# Redesigning a minibinder against a staphylococcal protein

The target is an AraC effector-binding domain-containing protein from Staphylococcus.

Target sequence: MNYRVEEKVSFIVSGYIREYASGQEAQENIYRFWLDFNEYNNGQYLMGLKNNQLDGLVGLCIPRQSGAMDYLIGVSVNKAINGCETIELPVTKYIVFDAVGKMPESIHRAMKEIHQQVLPKLDITLKNAPFFELYHSGDTEDDNYVTELWFPIE

Starting binder: MESYLDRIKEMLSGYPEEFQQVQLYQLQFLAPELEEDGKSPEEILEFLKDYLEKMYENYKKSKEKEQ

A model of the two together, with the target as the first chain:
């Protein structure tokens, strides 16, 4: 699996958020969030307001207490979008992985490989901070589609 | 299967709080995926235990460099 390390300045992400009681509940229900999000062309709206900090739609996984998490679908912006929730991401480094293939199976496969094969062999430490998926323009049903997975690291 | 969250919390209980929060979050996604791959609960928990020991070694090194 290919990876790179990138250092990012602080930036903000605005979008729509849902709260989940656990990571398992999120994993089982995030697809419905995306379906609802897409029903009203929210993606086209947000993409028209994004800046150049991240080039695409962002699925932001925000850890909460006791295994709960929030998930935000949004874009990086210069100014909070009125009517959206906004999260500030800190200055930090990220390890960035490419999940290749048709969504969502590509992400499930990548997450397993990252934790089983990649992270145990690296000398890195994950941060307790939001991690995210980055979706570039393109057909997410394509076998060659690349989703980026960004994990904050010390 | 229904209580991976609780079993992961138990494995983490002796680690620093900051470390627990990161690992609890990440491992909740991983355990169900390993089960779908046909791993037994015992195999999954053994893997998670070994994984945590490795990640904790990295965490300790990171904290030493901050001091």
């Amino acid at each position: 699996m290919n990876y790179r390390v990138e250092e990012k300045v602080s930036f903000i992400v605005s979008g729509y958020i849902r709260e989940y009681a656990s990571g398992q509940e999120a994993q089982e229900n995030i697809y419905r969030f995306w379906l609802d999000f897409n029903e009203y062309n929210n993606g086209q709206y947000l993409m028209g307001l994004k800046n150049n900090q991240l080039d695409g739609l962002v699925g932001l996984c925000i850890p909460r207490q006791s295994g709960a998490m929030d998930y935000l679908i949004g874009v990086s912006v210069n100014k909070a979008i009125n009517g959206c929730e906004t999260i500030e991401l800190p200055v930090t480094k990220y390890i960035v992985f490419d999940a290749v293939g048709k969504m969502p199976e590509s992400i499930h496969r990548a997450m397993k490989e990252i934790h089983q094969q990649v992270l145990p062999k690296l000398d890195i430490t994950l941060k307790n901070a939001p991690f995210f998926e980055l979706y570039h323009s393109g057909d997410t049903e394509d076998d060659n589609y690349v989703t980026e997975l960004w994990f904050p690291i010390e | 299967m229904e209580s991976y969250l609780d079993r992961i919390k138990e494995m983490l209980s002796g680690y620093p709080e900051e470390f627990q929060q990161v690992q609890l979050y990440q491992l909740q996604f991983l355990a169900p995926e390993l089960e779908e791959d046909g791993k037994s609960p015992e195999e999954i928990l053994e893997f998670l235990k070994d994984y945590l020991e490795k990640m904790y070694e990295n965490y300790k090194k990171s904290k030493e460099k901050e001091q």

All structures and binding outcomes here are computed, not measured.

## The face toward target H115

Y51, on the binder's third helix, rests against target H115 and P120. In terms of binding, is Y51I an improvement or a regression?

Prediction: A regression. The model cannot place this variant confidently. Short, branched isoleucine probably cannot cover the surface that the ring does.

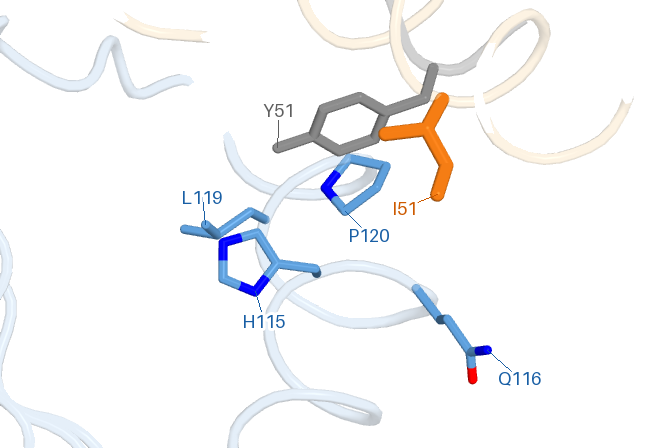
Y51I beside target H115 and P120, with the old side chain gray, the new one orange and target residues blue. These views use one predicted model apiece and draw its polar contacts as dashes; the description keeps to bonds found in a majority of the models.

On binder helix 2, F29 touches target G23, Q27, M69 and F131, L30 meets K112 and H115, and D37 forms a salt bridge with K112. Does F29W/L30M/D37N make the binder stick better?

Prediction: No, much worse, and no reliable complex emerges. Added bulk or the lost negative charge could be responsible.

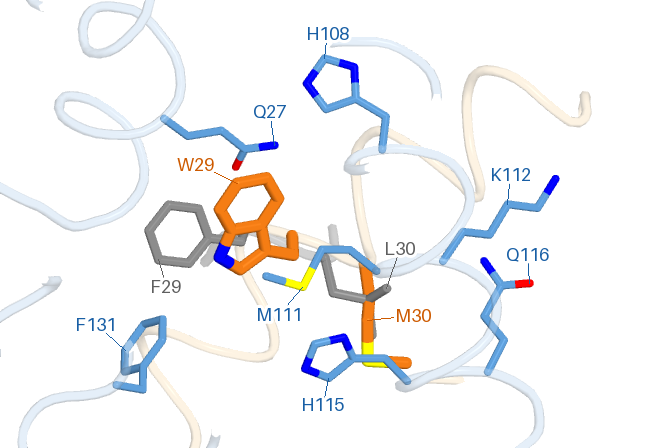
F29W and L30M near target Q27, K112, H115 and F131.

## Along binder helix 2

Binder Q21 hydrogen-bonds to target N128, while binder Q23 has no lasting contact. Imagine a version differing only by Q21V/Q23Y. How would its affinity compare?

Prediction: Higher, and both mutations are carried forward. V21 lies against target Q65 and N128, and Y23 reaches L126. The added packing plausibly outweighs the hydrogen bonds lost at binder positions 21 and 25, though neither mutation can be credited alone.

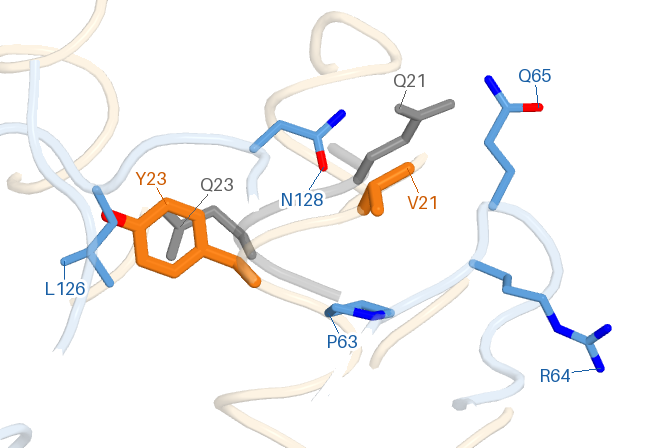
Q21V and Q23Y near target Q65, L126 and N128.

Binder E18 only grazes target N128, whereas E33 hydrogen-bonds to target Q27 and H108 and leans on K112. Is E18L/E33P worth making?

Prediction: Probably not; binding falls sharply, and the binder's placement becomes uncertain. Proline is the likelier culprit, since it lacks the backbone NH that a helix needs.

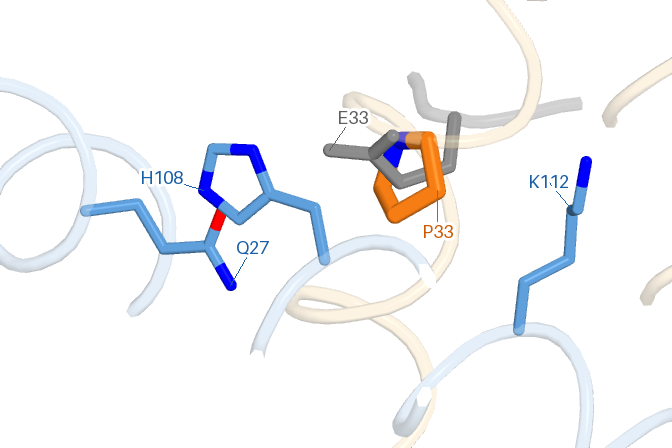
E33P near target Q27, H108 and K112.

Binder L30 meets target K112 and H115, E33 bonds to Q27 and H108, and F47 on binder helix 3 covers target Q116. Does L30V/E33D/F47P give the target a stronger partner than the best design so far?

Prediction: No, a far weaker one. V30 shifts to target H115 and Q116, D33 scarcely reaches H108 and K112, and P47 loses contact. Shorter side chains and a proline within a helix may all contribute.

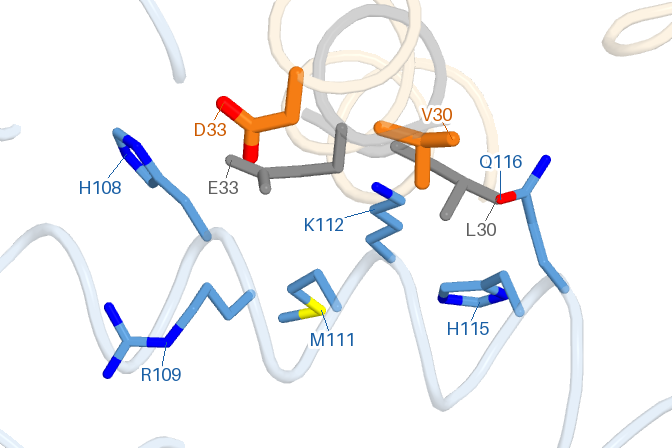
E33D and L30V near target H108, K112, H115 and Q116, with the old binder laid onto the new pose.

## Around target M111 and H115

Binder Q26 and Y51 now both hydrogen-bond to target H115. Q26 also touches target L126 and F151, and Y51 touches P120. Would Q26N/Y51L strengthen the grip?

Prediction: No, it weakens it greatly, leaving no dependable binding geometry. Asparagine is one carbon shorter and leucine has no hydroxyl, so both bonds to the histidine are probably at risk.

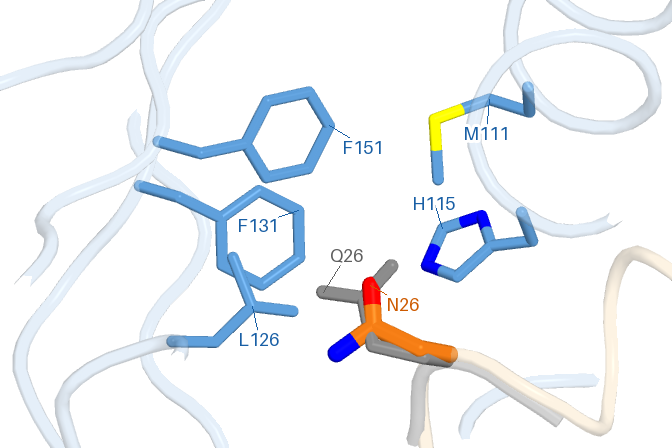
Q26N near target H115, L126 and F151.

In the best design so far, binder F29 sits against target Q27 and M111, and L34 against Q116. Is F29I/L34Y an improvement or a regression?

Prediction: A regression. I29 touches target M111 and F131, and Y34 keeps Q116. Binder helix 3 loses contacts with target Q116, D123 and T125, suggesting that the pair disturbs how that helix sits.

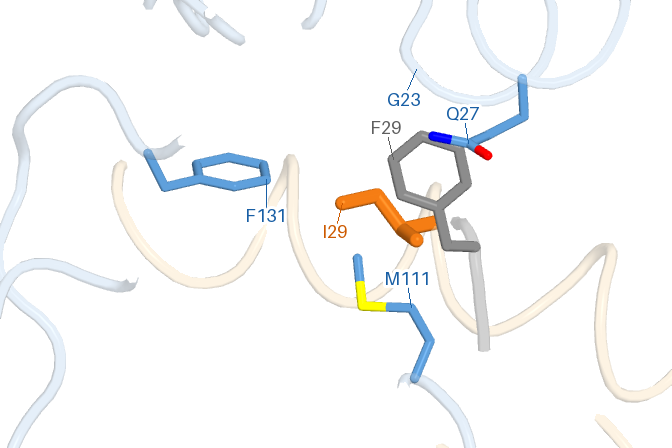
F29I near target Q27, M111 and F131.

Binder E17 touches target Q65, F29 touches Q27 and M111, and L30 touches K112 and H115. Does E17S/F29Q/L30D make the binder stick better?

Prediction: No, far worse, with no trustworthy docking. One possible cause is the short, charged aspartate where leucine supplied a nonpolar surface, but the three mutations are not separated.

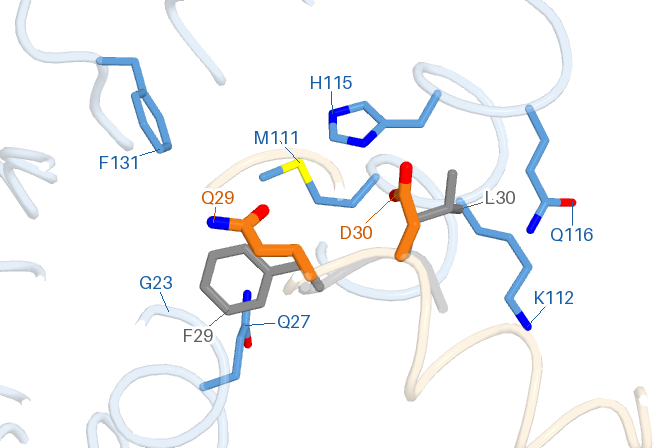
F29Q and L30D near target Q27, M111, K112 and H115.

Binder Y51 bonds to target H115 and lies against P120. With Y51L as the only mutation, how would affinity compare?

Prediction: Much lower. L51 still touches H115 but loses the hydrogen bond and P120, and binder N58 loses its packing against target D123 and I124. Together with Y51I, this suggests that being hydrophobic is insufficient here: the ring's reach, and perhaps its hydroxyl, matter.

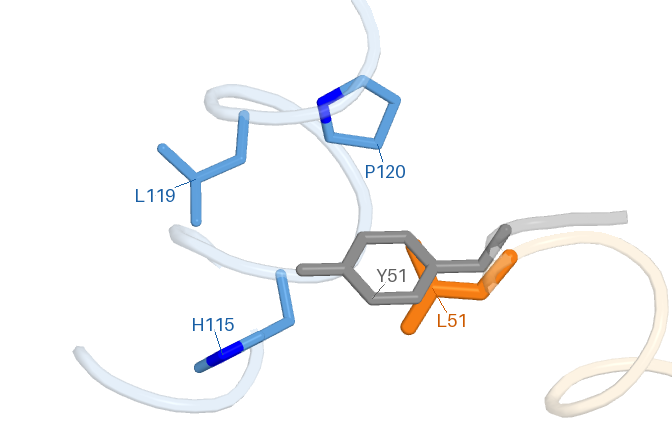
Y51L near target H115, L119 and P120.

## The rim and the middle of the interface

Binder E17, early in helix 2, touches Q65 in a target loop. Is the charge reversal E17K worth it?

Prediction: Not for binding; little change is expected, and it is not kept. K17 makes no lasting contact, and binder E33 loses its hydrogen bond to target H108. Neither interaction appears essential.

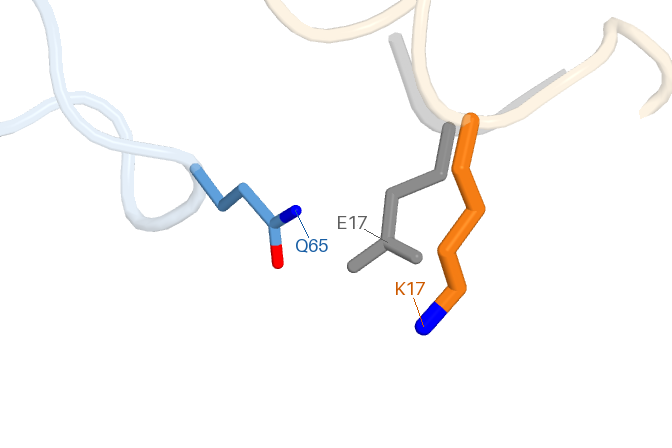
E17K beside target Q65.

Binder Y51 holds target H115 and P120, while N58, further along helix 3, hydrogen-bonds to the backbone of target L122, I124 and T125. Does Y51L/N58K give the target a stronger partner?

Prediction: No, a much weaker one. L51 hardly reaches its former neighbours, while K58 bonds to the backbone of target P120 and L122. Y51L alone already causes a large predicted loss, so this says little about the lysine.

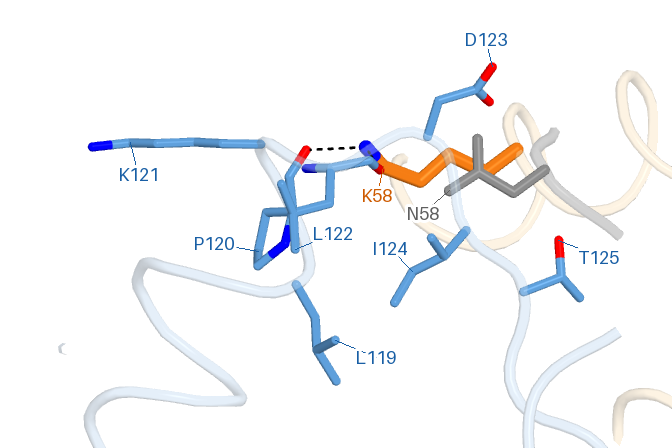
N58K near target P120, L122 and I124.

Binder F29 lies against target Q27 and M111. Would F29E strengthen the grip?

Prediction: No, binding stays roughly where it was, and F29 is retained. E29 touches target H115 instead. The contacts do not explain this tolerance, but it cautions against blaming earlier losses simply on removing the ring.

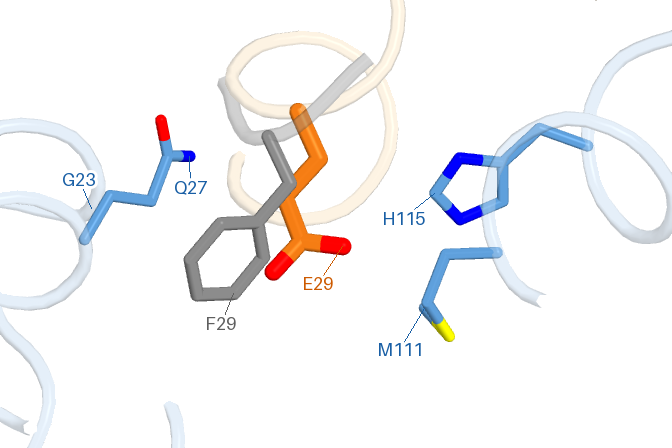
F29E near target Q27, M111 and H115.

L5, on binder helix 1, has no regular target contact, and V22, on helix 2, sits against target L126 and N128. Is L5M/V22M an improvement or a regression?

Prediction: A regression. M5 just brushes target Q24, M22 keeps both neighbours, and binder E33 loses its bond to target H108. Methionine may be too bulky against the loop, though the contacts do not settle this.

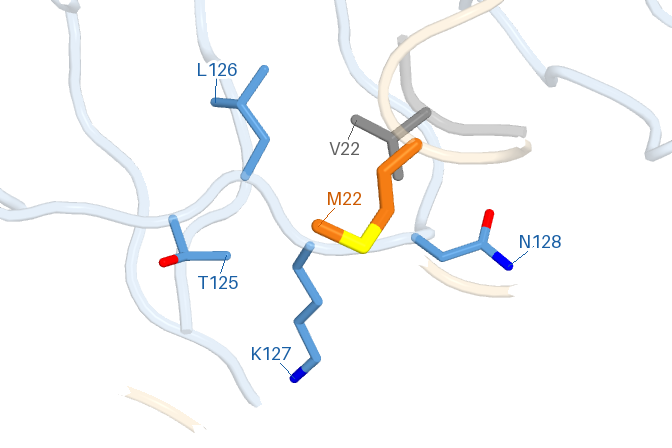
V22M beside target L126 and N128.

Binder E33 bonds to target Q27 and H108 and lies alongside K112. Does E33A make the binder stick better?

Prediction: No, it makes binding worse. A33 retains only the K112 contact. Glutamate's length and its negative charge near that lysine probably both help.

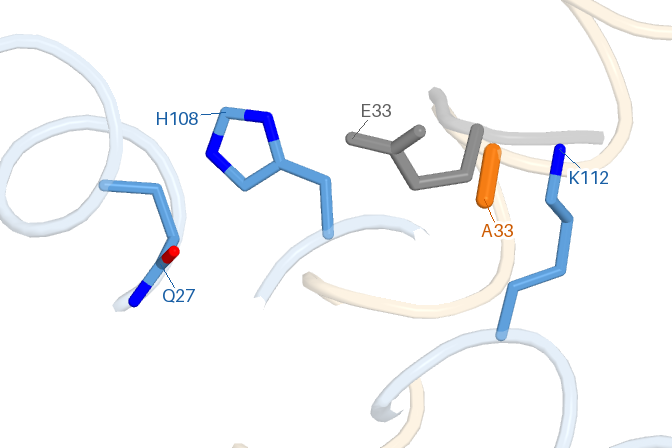
E33A near target Q27, H108 and K112.

Binder Q28 bonds to the backbone of target G23 and Q24, D37 pairs with K112, and Y59 touches T125. How would the affinity of Q28L/D37E/Y59S compare?

Prediction: Far lower. E37 keeps the salt bridge, but L28 and S59 make only glancing contacts, and binder N58 lets go of target D123 and I124. The loss may come from loosening two separate regions at once.

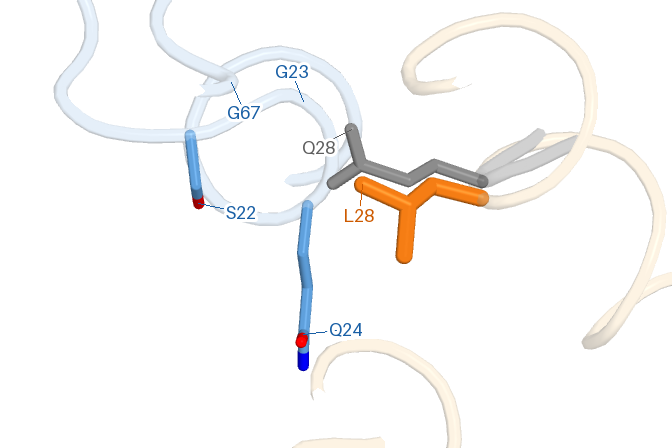
Q28L near target G23 and Q24.

## The target's loops and the helix at G23

Binder V22 sits against target loop residues L126 and N128. Is V22A worth it?

Prediction: Probably, yes. A large gain is expected, and this becomes the best design so far. A22 keeps both contacts, binder Y23 gains hydrogen bonds to target T125 and the L126 backbone, and binder F29 reaches target H108. Although a few other contacts go, the smaller side chain probably lets the helix settle more snugly against the loop. Alanine also favors helices.

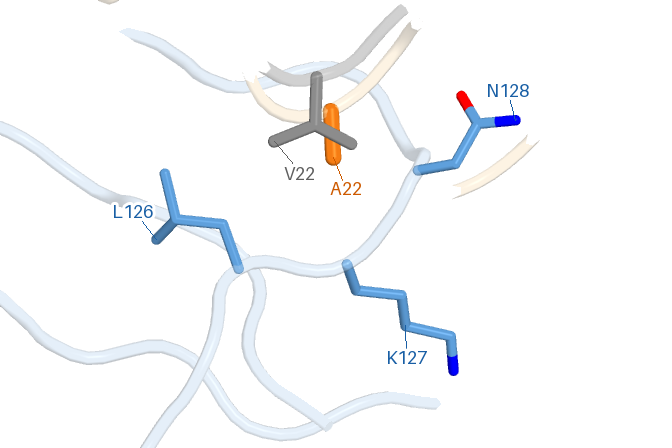
V22A beside target L126, K127 and N128.

Binder L5 makes no consistent contact, while Q26 bonds to target H115 and touches L126. Does L5W/Q26N give the target a stronger partner?

Prediction: No, a far weaker one. W5 gains a hydrogen bond to target Q24, but N26 loses both the H115 bond and L126. Both variants containing Q26N fare badly, suggesting that glutamine's length matters, although neither isolates it.

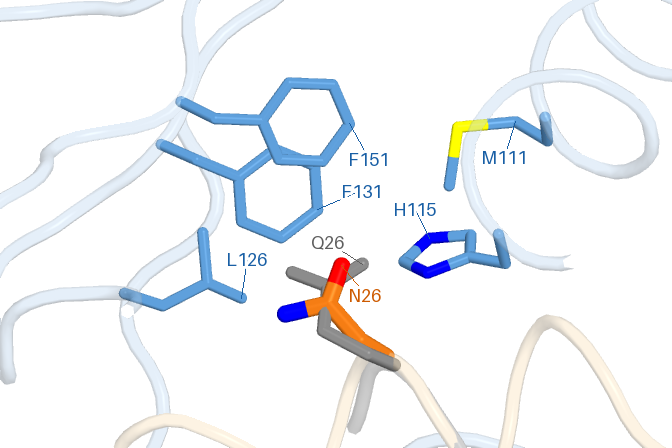
Q26N near target H115 and L126.

Binder E18 touches target N128 near the like-charged E154, Q28 bonds to the G23 backbone, and M55 meets L119 and bonds through its backbone to T125. Would E18D/Q28Y/M55F strengthen the grip?

Prediction: No, it weakens it greatly. D18 all but leaves N128, Y28 rests on G23, and F55 meets L119 and P120. Binder Y23 loses its bond to target T125, and L30 loses K112, hinting at a shifted fit that cannot be pinned on one mutation.

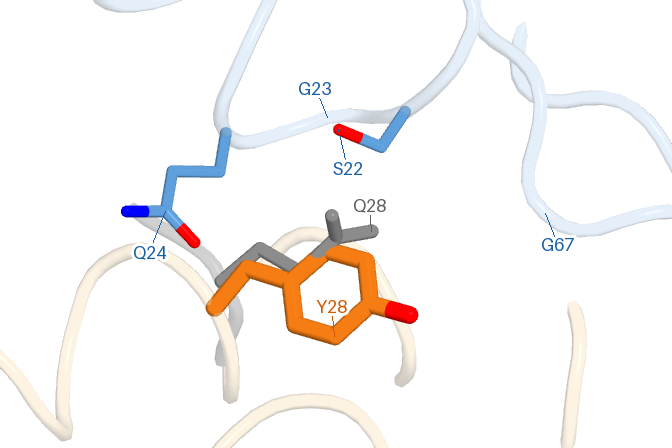
Q28Y near target G23 and Q24.

Binder E17 touches target Q65, Q28 bonds to the G23 backbone, and N58 bonds to the backbone of L122 and I124. Is E17I/Q28Y/N58K an improvement or a regression?

Prediction: An improvement, and all three are kept. I17 stays on Q65, and Y28 rests on G23 and bonds through its backbone to Q27. K58 bonds to the backbone of target L119, P120 and L122, where exposed carbonyls at a helix end should suit a positive charge. Q28Y and N58K each also appear in a losing variant, so the credit belongs to the combination.

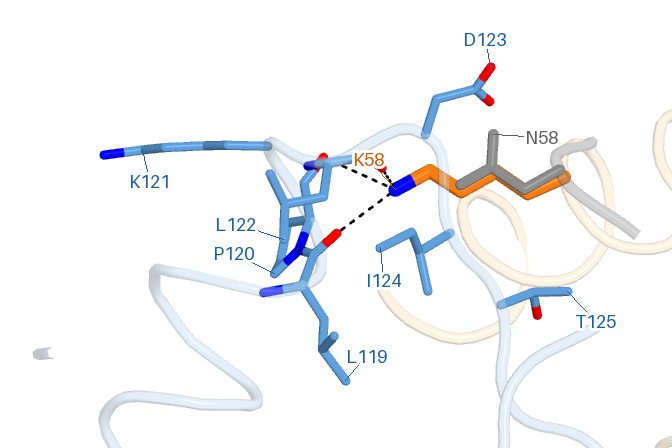
N58K near target L119, P120, L122, I124 and T125.

## What this target wants

The overall best design carries E17I/Q21V/A22 in place of V22/Q23Y/Q28Y/N58K, and it is predicted to bind far better than the start, with a confidently modelled interface.

Final binder: MESYLDRIKEMLSGYPIEFQVAYLYQLYFLAPELEEDGKSPEEILEFLKDYLEKMYEKYKKSKEKEQ

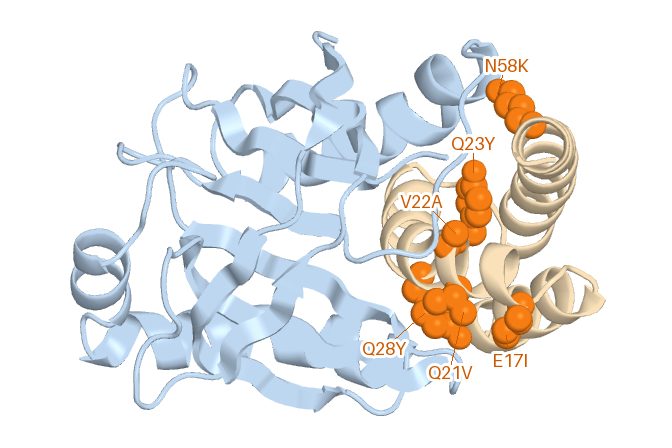
The final complex, with the target pale blue, the binder pale orange and the side chains that differ from the start as orange spheres.

Binder helices 2 and 3 carry most of the interface. The predictions favor tyrosine at binder position 51 and, less directly, glutamine at 26, both bonding to target H115. Against the target loop from T125 to N128, they favor a small residue at 22, the one gain traced to a single mutation, flanked by V21 and Y23.

Near target K112, the predictions favor glutamate at 33, and the best design retains L30 and the salt-bridging D37. I17, Y28 and K58 are favored as a set. Binder Y25 and F29 lie against target M69 and F131 in the final model, but Y25 is never varied, and position 29 tolerates glutamate in an earlier design.

The predictions argue against aliphatic replacements at 51 and alanine at 33. With less certainty, because other mutations accompany them, they also disfavor shortening 26 or 30, enlarging 22, and placing proline within either binding helix.